Student: How can a binder cover a site that mixes oily, aromatic side chains with charged lysines and glutamates? That is the problem posed by probable plastid-lipid-associated protein 11, chloroplastic (PAP11), from Arabidopsis thaliana.

The target sequence: CSIFANPAQRAKRKLLELISEEDRGLRTQKDPKKRDEIVNAIESMTVIGRSSITTDDSLSATWRLLWTTEKEQLFIIEKAGLFGTTAGDVLQVIDVNKRILNNVITFPPDGVFFVRSDIDIASPQRVNFRFNSAVLRGKNWELPLPPFGKGWFENVYMDGEIRVAKDIRGDYLIVDRAPYNWTESFV

The starting minibinder, of 95 residues: SPETYLEQAKELLREAKELARQAVEEDRAGNYQEALLLYFQAIWKLFRALFELELALEQETDPSRREQLERLIKELEDKIREYLERLRQLEEKLS

Predicted starting complex, target first:
Amino acid sequence: CSIFANPAQRAKRKLLELISEEDRGLRTQKDPKKRDEIVNAIESMTVIGRSSITTDDSLSATWRLLWTTEKEQLFIIEKAGLFGTTAGDVLQVIDVNKRILNNVITFPPDGVFFVRSDIDIASPQRVNFRFNSAVLRGKNWELPLPPFGKGWFENVYMDGEIRVAKDIRGDYLIVDRAPYNWTESFV
Amino acid sequence: SPETYLEQAKELLREAKELARQAVEEDRAGNYQEALLLYFQAIWKLFRALFELELALEQETDPSRREQLERLIKELEDKIREYLERLRQLEEKLS
Repeated sequence: CSIFANPAQRAKRKLLELISEEDRGLRTQKDPKKRDEIVNAIESMTVIGRSSITTDDSLSATWRLLWTTEKEQLFIIEKAGLFGTTAGDVLQVIDVNKRILNNVITFPPDGVFFVRSDIDIASPQRVNFRFNSAVLRGKNWELPLPPFGKGWFENVYMDGEIRVAKDIRGDYLIVDRAPYNWTESFV
Repeated sequence: SPETYLEQAKELLREAKELARQAVEEDRAGNYQEALLLYFQAIWKLFRALFELELALEQETDPSRREQLERLIKELEDKIREYLERLRQLEEKLS
């Protein structure tokens, strides 16, 4: 066994423990002390990930939401019950070579809300994006929604399992690599 | 500010009501697919308005104004449920 405990592995484990009971961030919204603990753990990951390239081909994946502070996403997840459903996996689907990002919220068995974006690599850790279109889809219907917005995010830490990001609005995102690939399908 | 979010919510509500009015007109004309799409757009506007009200409530500290916002939030949730029922009825016509 290794004679040196890996400080990165300890920091990662602590972060994952801190977020594990936070309901992807819904509980954190009501607990500023817990939010501060998680943000401090993210800063530790930022230090560990400094100088790494997090925008290479290994960024291309289906990423699954573990935790976020982004209020719009959390609102959609929280209010799914108004529509008679629950939010399933929440995803970022990235293909660096094709320069695409799809943000996805699933509503099993048949519902999905997704936003298509173009991306470009701005630096070793920063990705610019611009929203192209949005779609809300159910079993037998599909509704295009007006796209809005542009911005950037920085992947401050990334490994074979997780990615930790900060964005232009000061929000945080922690995701893991899904064991499946998500693709659009049109009915 | 709470006032800014409240104004944005009111505008979204006005837009949603106009879309719902148009949906009723399309329904009466037998254009059920068009009516359905207009109702979805109206519901989306209501949902965005609800988000703005929640942001307003988050920032509001006056107990009386907080109670007012909570009532508006509940009224808006009820309106969303109402429009969802209208949507369900339209889906039956398309089946």

Tutor: It has to bury nonpolar surface while leaving charges with water or a partner. At the start, the binder's helix 2 lays Phe40, Trp44, Phe47 and Phe51 across the site, while helix 3 meets target Leu82 and Phe83. All structures and outcomes here are computed predictions, plausible but unverified by measurement.

Student: If we swap in Q33L and L87A, does the binder hold on any differently?

Tutor: Not really; predicted binding is about the same. Neither position 33 in helix 2 nor position 87 in helix 3 touches the target steadily, before or after. Elsewhere, binder Leu37 and Gln41 replace Phe40 against target Leu143, with no evident benefit. The start remains the running best.

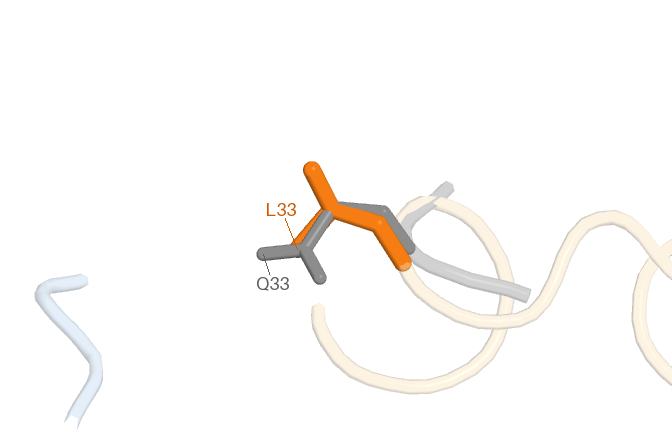
Q33L is shown with the old side chain gray and the new one orange, with no target residue (otherwise blue) near enough to draw. Here and below, any dashes link polar atoms that lie close in one sampled model; the description keeps to bonds found in a majority of the models.

Student: Does binding get worse or better with Q33R and L87A?

Tutor: Better, the prediction says. Binder Arg33 hydrogen-bonds to the backbone of target Asn140, and binder Leu36 and Leu37 settle against target Trp141. The previous candidate also has L87A, so arginine makes the difference, perhaps because its long side chain can reach a backbone oxygen. Both mutations enter the running best.

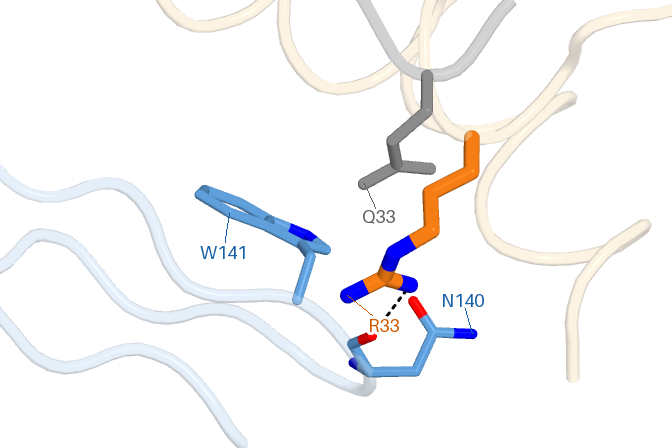
Q33R is shown with target Asn140 and Trp141.

Student: What verdict would you give R33Q with L55W?

Tutor: Unfavourable; predicted binding falls sharply. Binder Trp55, in helix 2, lies against target Lys71, which leucine only grazes, but that lysine loses its salt bridge to binder Glu58. The binder also loses backbone hydrogen bonds to target Asn140 and Lys139. The bulky ring may disrupt the charge pair, though this candidate cannot separate the mutations. Neither is kept.

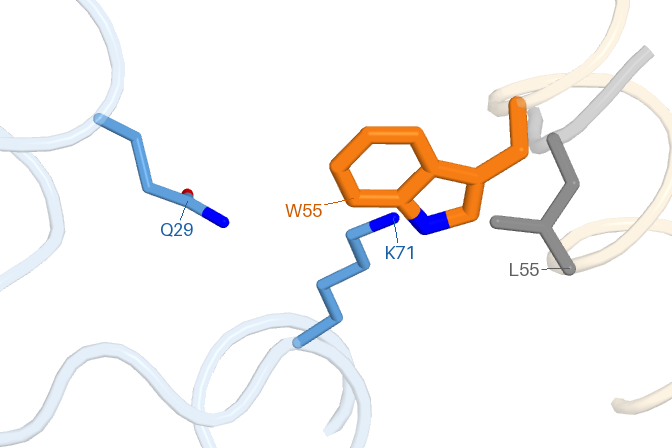
L55W is shown with target Gln29 and Lys71.

Student: What do R33Q and R88W do to affinity?

Tutor: Nothing meaningful; modelled affinity holds steady. Binder Trp88, in helix 3, rests on target Phe83, which arginine hardly reaches, while Gln33 gives up the bond to target Asn140. Added burial may offset that loss. The running best stands.

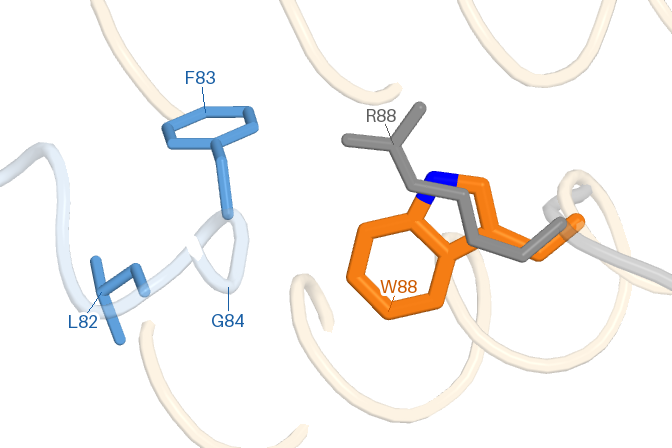
R88W is shown with target Leu82, Phe83 and Gly84.

Student: How should R33Q with E54Q rank against the running best?

Tutor: Level with it in predicted binding, so neither is adopted. Binder Gln54, in helix 2, still leans on target Phe75 but, being neutral, loses the salt bridge to target Lys79. Position 33's hydrogen bond goes too. That bridge therefore seems dispensable, and since R33Q is tolerated again, L55W looks the likelier cause of the earlier steep drop.

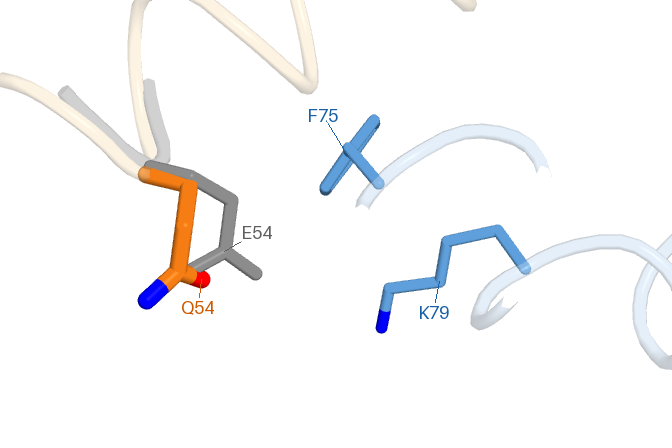
E54Q is shown with target Phe75 and Lys79.

Student: With E91D swapped in, does the binder's hold change?

Tutor: Not really; it is expected to hold as before. Binder Glu91, in helix 3, hydrogen-bonds with target Lys139, Asn140 and Trp141. Aspartate, one carbon shorter, merely rests against that asparagine. The contacts don't explain why losing those bonds costs so little. Glu91 stays.

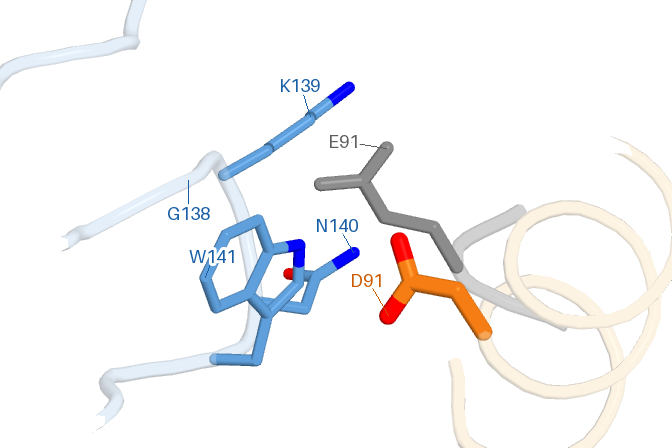
E91D is shown with target Gly138, Lys139, Asn140 and Trp141.

Student: Is binding worse or better with R33Q and R81W?

Tutor: Worse, by the prediction. Binder Trp81, in helix 3, touches target Leu82 just as arginine does, gaining no new partner. Meanwhile, binder positions 33 and 91 lose their bonds to target Asn140. Similar losses are tolerated alongside E54Q, so tryptophan may suit this spot poorly, though its contacts don't show why. Both mutations are dropped.

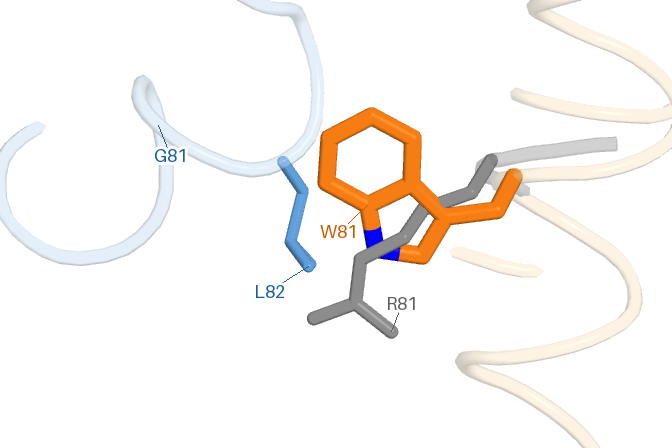
R81W is shown with target Gly81 and Leu82.

Student: What is your verdict on R33Q with I80F?

Tutor: Mildly favourable; computed binding rises slightly. Binder Phe80, in helix 3, meets target Leu82 and Phe83, as isoleucine does. Its broader ring may cover them well enough to outweigh losing the bond to target Asn140 and the bridge from binder Glu54 to target Lys79. This becomes the running best, carrying I80F and L87A, with glutamine back at 33.

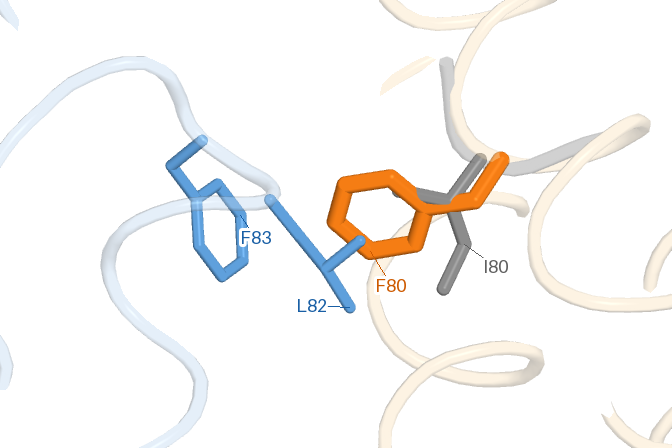
I80F is shown with target Leu82 and Phe83.

Student: How do L84M and R88Y affect affinity?

Tutor: Hardly at all, as modelled. In the binder's helix 3, Met84 takes over leucine's contact with target Phe83. Binder Tyr88 keeps arginine's hydrogen bond to that residue's backbone and adds some packing. Perhaps target Phe83 is already adequately covered. Neither mutation carries forward.

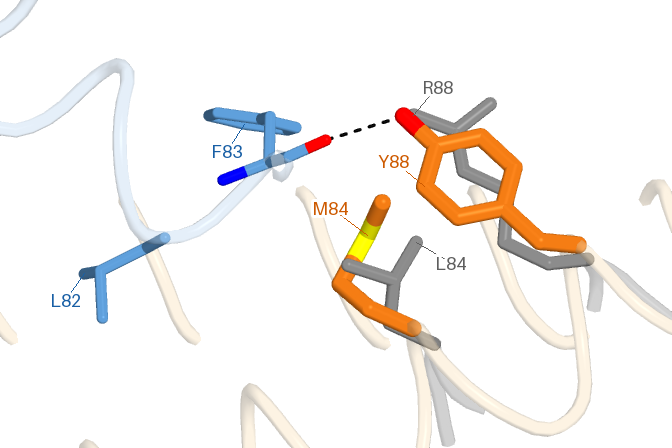
L84M and R88Y are shown with target Leu82 and Phe83.

Student: Where does the candidate with L37Y and F80I rank?

Tutor: Below the running best in predicted binding, so it is set aside. In helix 2, binder position 37 moves from target Trp141 to Leu143 and Pro144, and binder Leu36 also leaves that tryptophan. Binder Ile80 still meets target Leu82 and Phe83, but with a smaller side chain. Poorer coverage of either patch could be responsible.

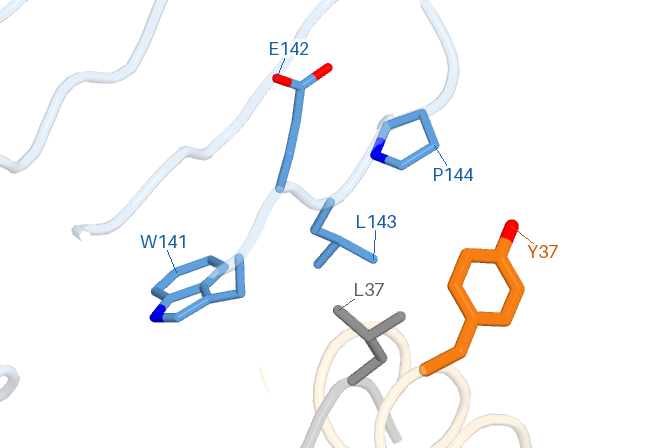
L37Y is shown with target Trp141, Glu142, Leu143 and Pro144.

Student: If we swap in Q41M and R48W, is the hold any different?

Tutor: Yes, the binder is predicted to hold on better. In its helix 2, Arg48 has no lasting target contact, whereas Trp48 lies against target Glu72 and Ile76. Binder Met41 keeps glutamine's contact with target Leu143 but offers it a nonpolar partner. Binder Glu92 also gains a salt bridge to target Lys139. Extra hydrophobic burial is a plausible cause, though neither mutation is isolated. Both join the running best.

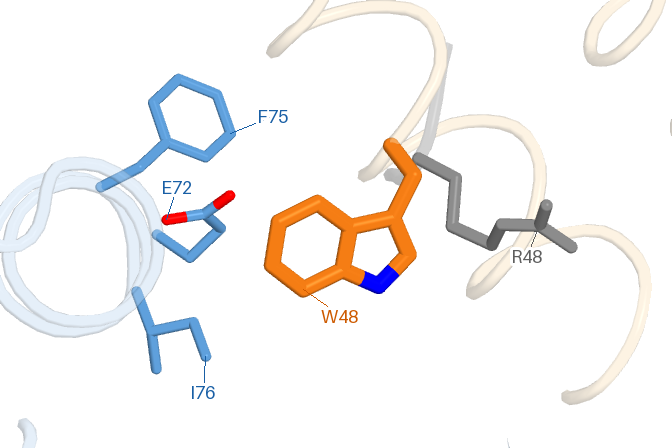
R48W is shown with target Glu72, Phe75 and Ile76.

Student: Can you tell me whether W44I makes binding worse or better?

Tutor: Most likely neither, going by the prediction. Binder Ile44, in helix 2, keeps target Leu136 and Leu145 but loses tryptophan's reach to Phe83 and Phe113. Binder Glu54 and Glu77 regain salt bridges to target Lys79, which may compensate. Trp44 stays.

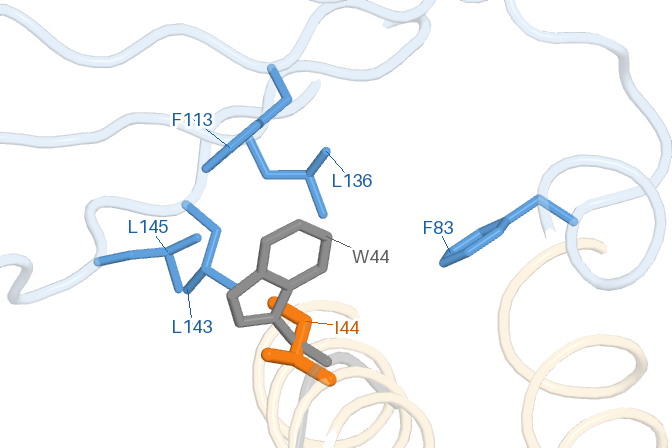
W44I is shown with target Phe83, Phe113, Leu136, Leu143 and Leu145.

Student: What verdict do M41Q, W48M and F80I get together?

Tutor: Unfavourable; expected binding goes down. Binder Met48 loses tryptophan's contacts with target Glu72 and Ile76. Binder Gln41 and Ile80 keep their partners, but one is more polar and the other smaller. Salt bridges to target Lys79 return, while the one to Lys139 disappears. Reduced nonpolar coverage probably matters, but no single mutation can be blamed. The running best is unchanged.

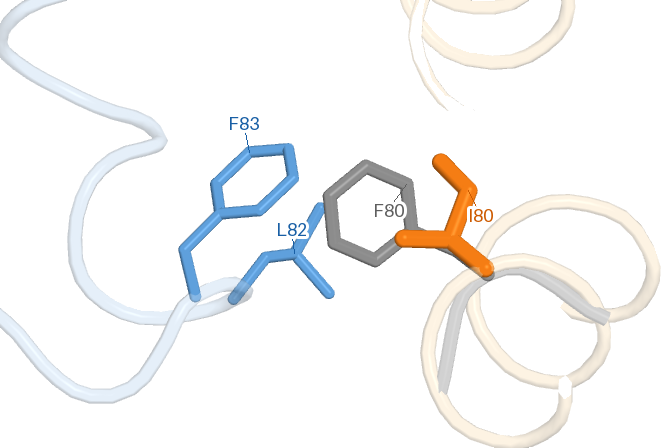
F80I is shown with target Leu82 and Phe83.

Student: What does L50M do to affinity?

Tutor: Nothing meaningful; predicted affinity is flat. Binder Leu50, in helix 2, only brushes target Phe75 and Leu82, while methionine makes firmer contact with the latter. Binder Glu91 and Glu92 lose contacts with target Lys139, possibly cancelling any gain. Leu50 stays.

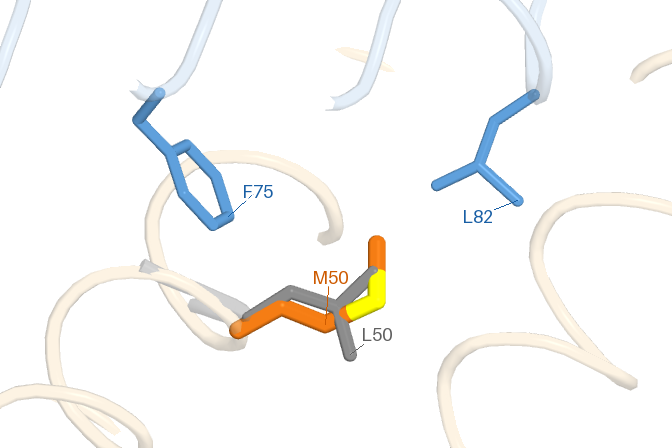
L50M is shown with target Phe75 and Leu82.

Student: Which design is best overall?

Tutor: The one carrying Q41M, R48W, I80F and L87A, which is predicted to bind far better than the start, with a confidently modelled interface.

Its sequence: SPETYLEQAKELLREAKELARQAVEEDRAGNYQEALLLYFMAIWKLFWALFELELALEQETDPSRREQLERLIKELEDKFREYLERARQLEEKLS

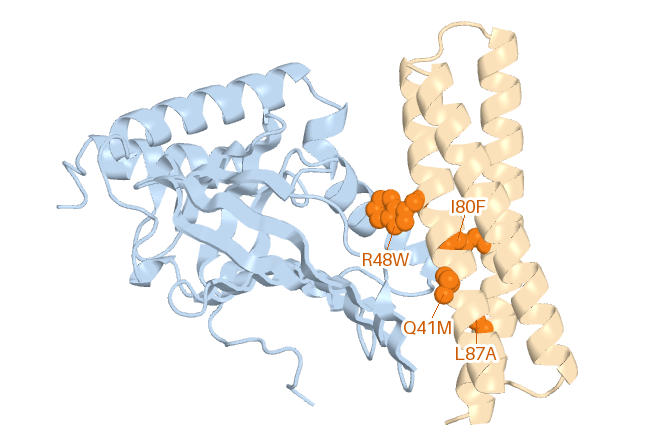
The whole final complex is shown with the target pale blue, the binder pale orange and side chains that differ from the start as orange spheres.

Student: So what does this target want from a binder?

Tutor: The predictions favour broad nonpolar coverage with polar partners around it. Binder aromatics Phe47, Trp48 and Phe51 cover the target helix around Phe75 and Ile76. Binder Phe80 covers target Leu82 and Phe83, with binder Ile43 and Leu84 also on the latter. Along the target's strands, Trp141 and Leu143 are met by the binder's hydrophobic Leu36, Leu37, Phe40 and Met41, while position 44 accepts tryptophan or isoleucine. Several of these positions are never varied, so their roles rest on contacts alone.

Binder acids Glu58 and Glu92 pair with target Lys71 and Lys139, whereas bridges to target Lys79 appear optional. Arginine at binder position 33 helps relative to leucine, but the best design does without it.

The predictions disfavour candidates with tryptophan at binder position 55 or 81, tyrosine at 37, or a combined retreat from Met41, Trp48 and Phe80, though each warning comes from mutations made together. Added bulk seems most useful where it covers nonpolar target surface without displacing the packing already there.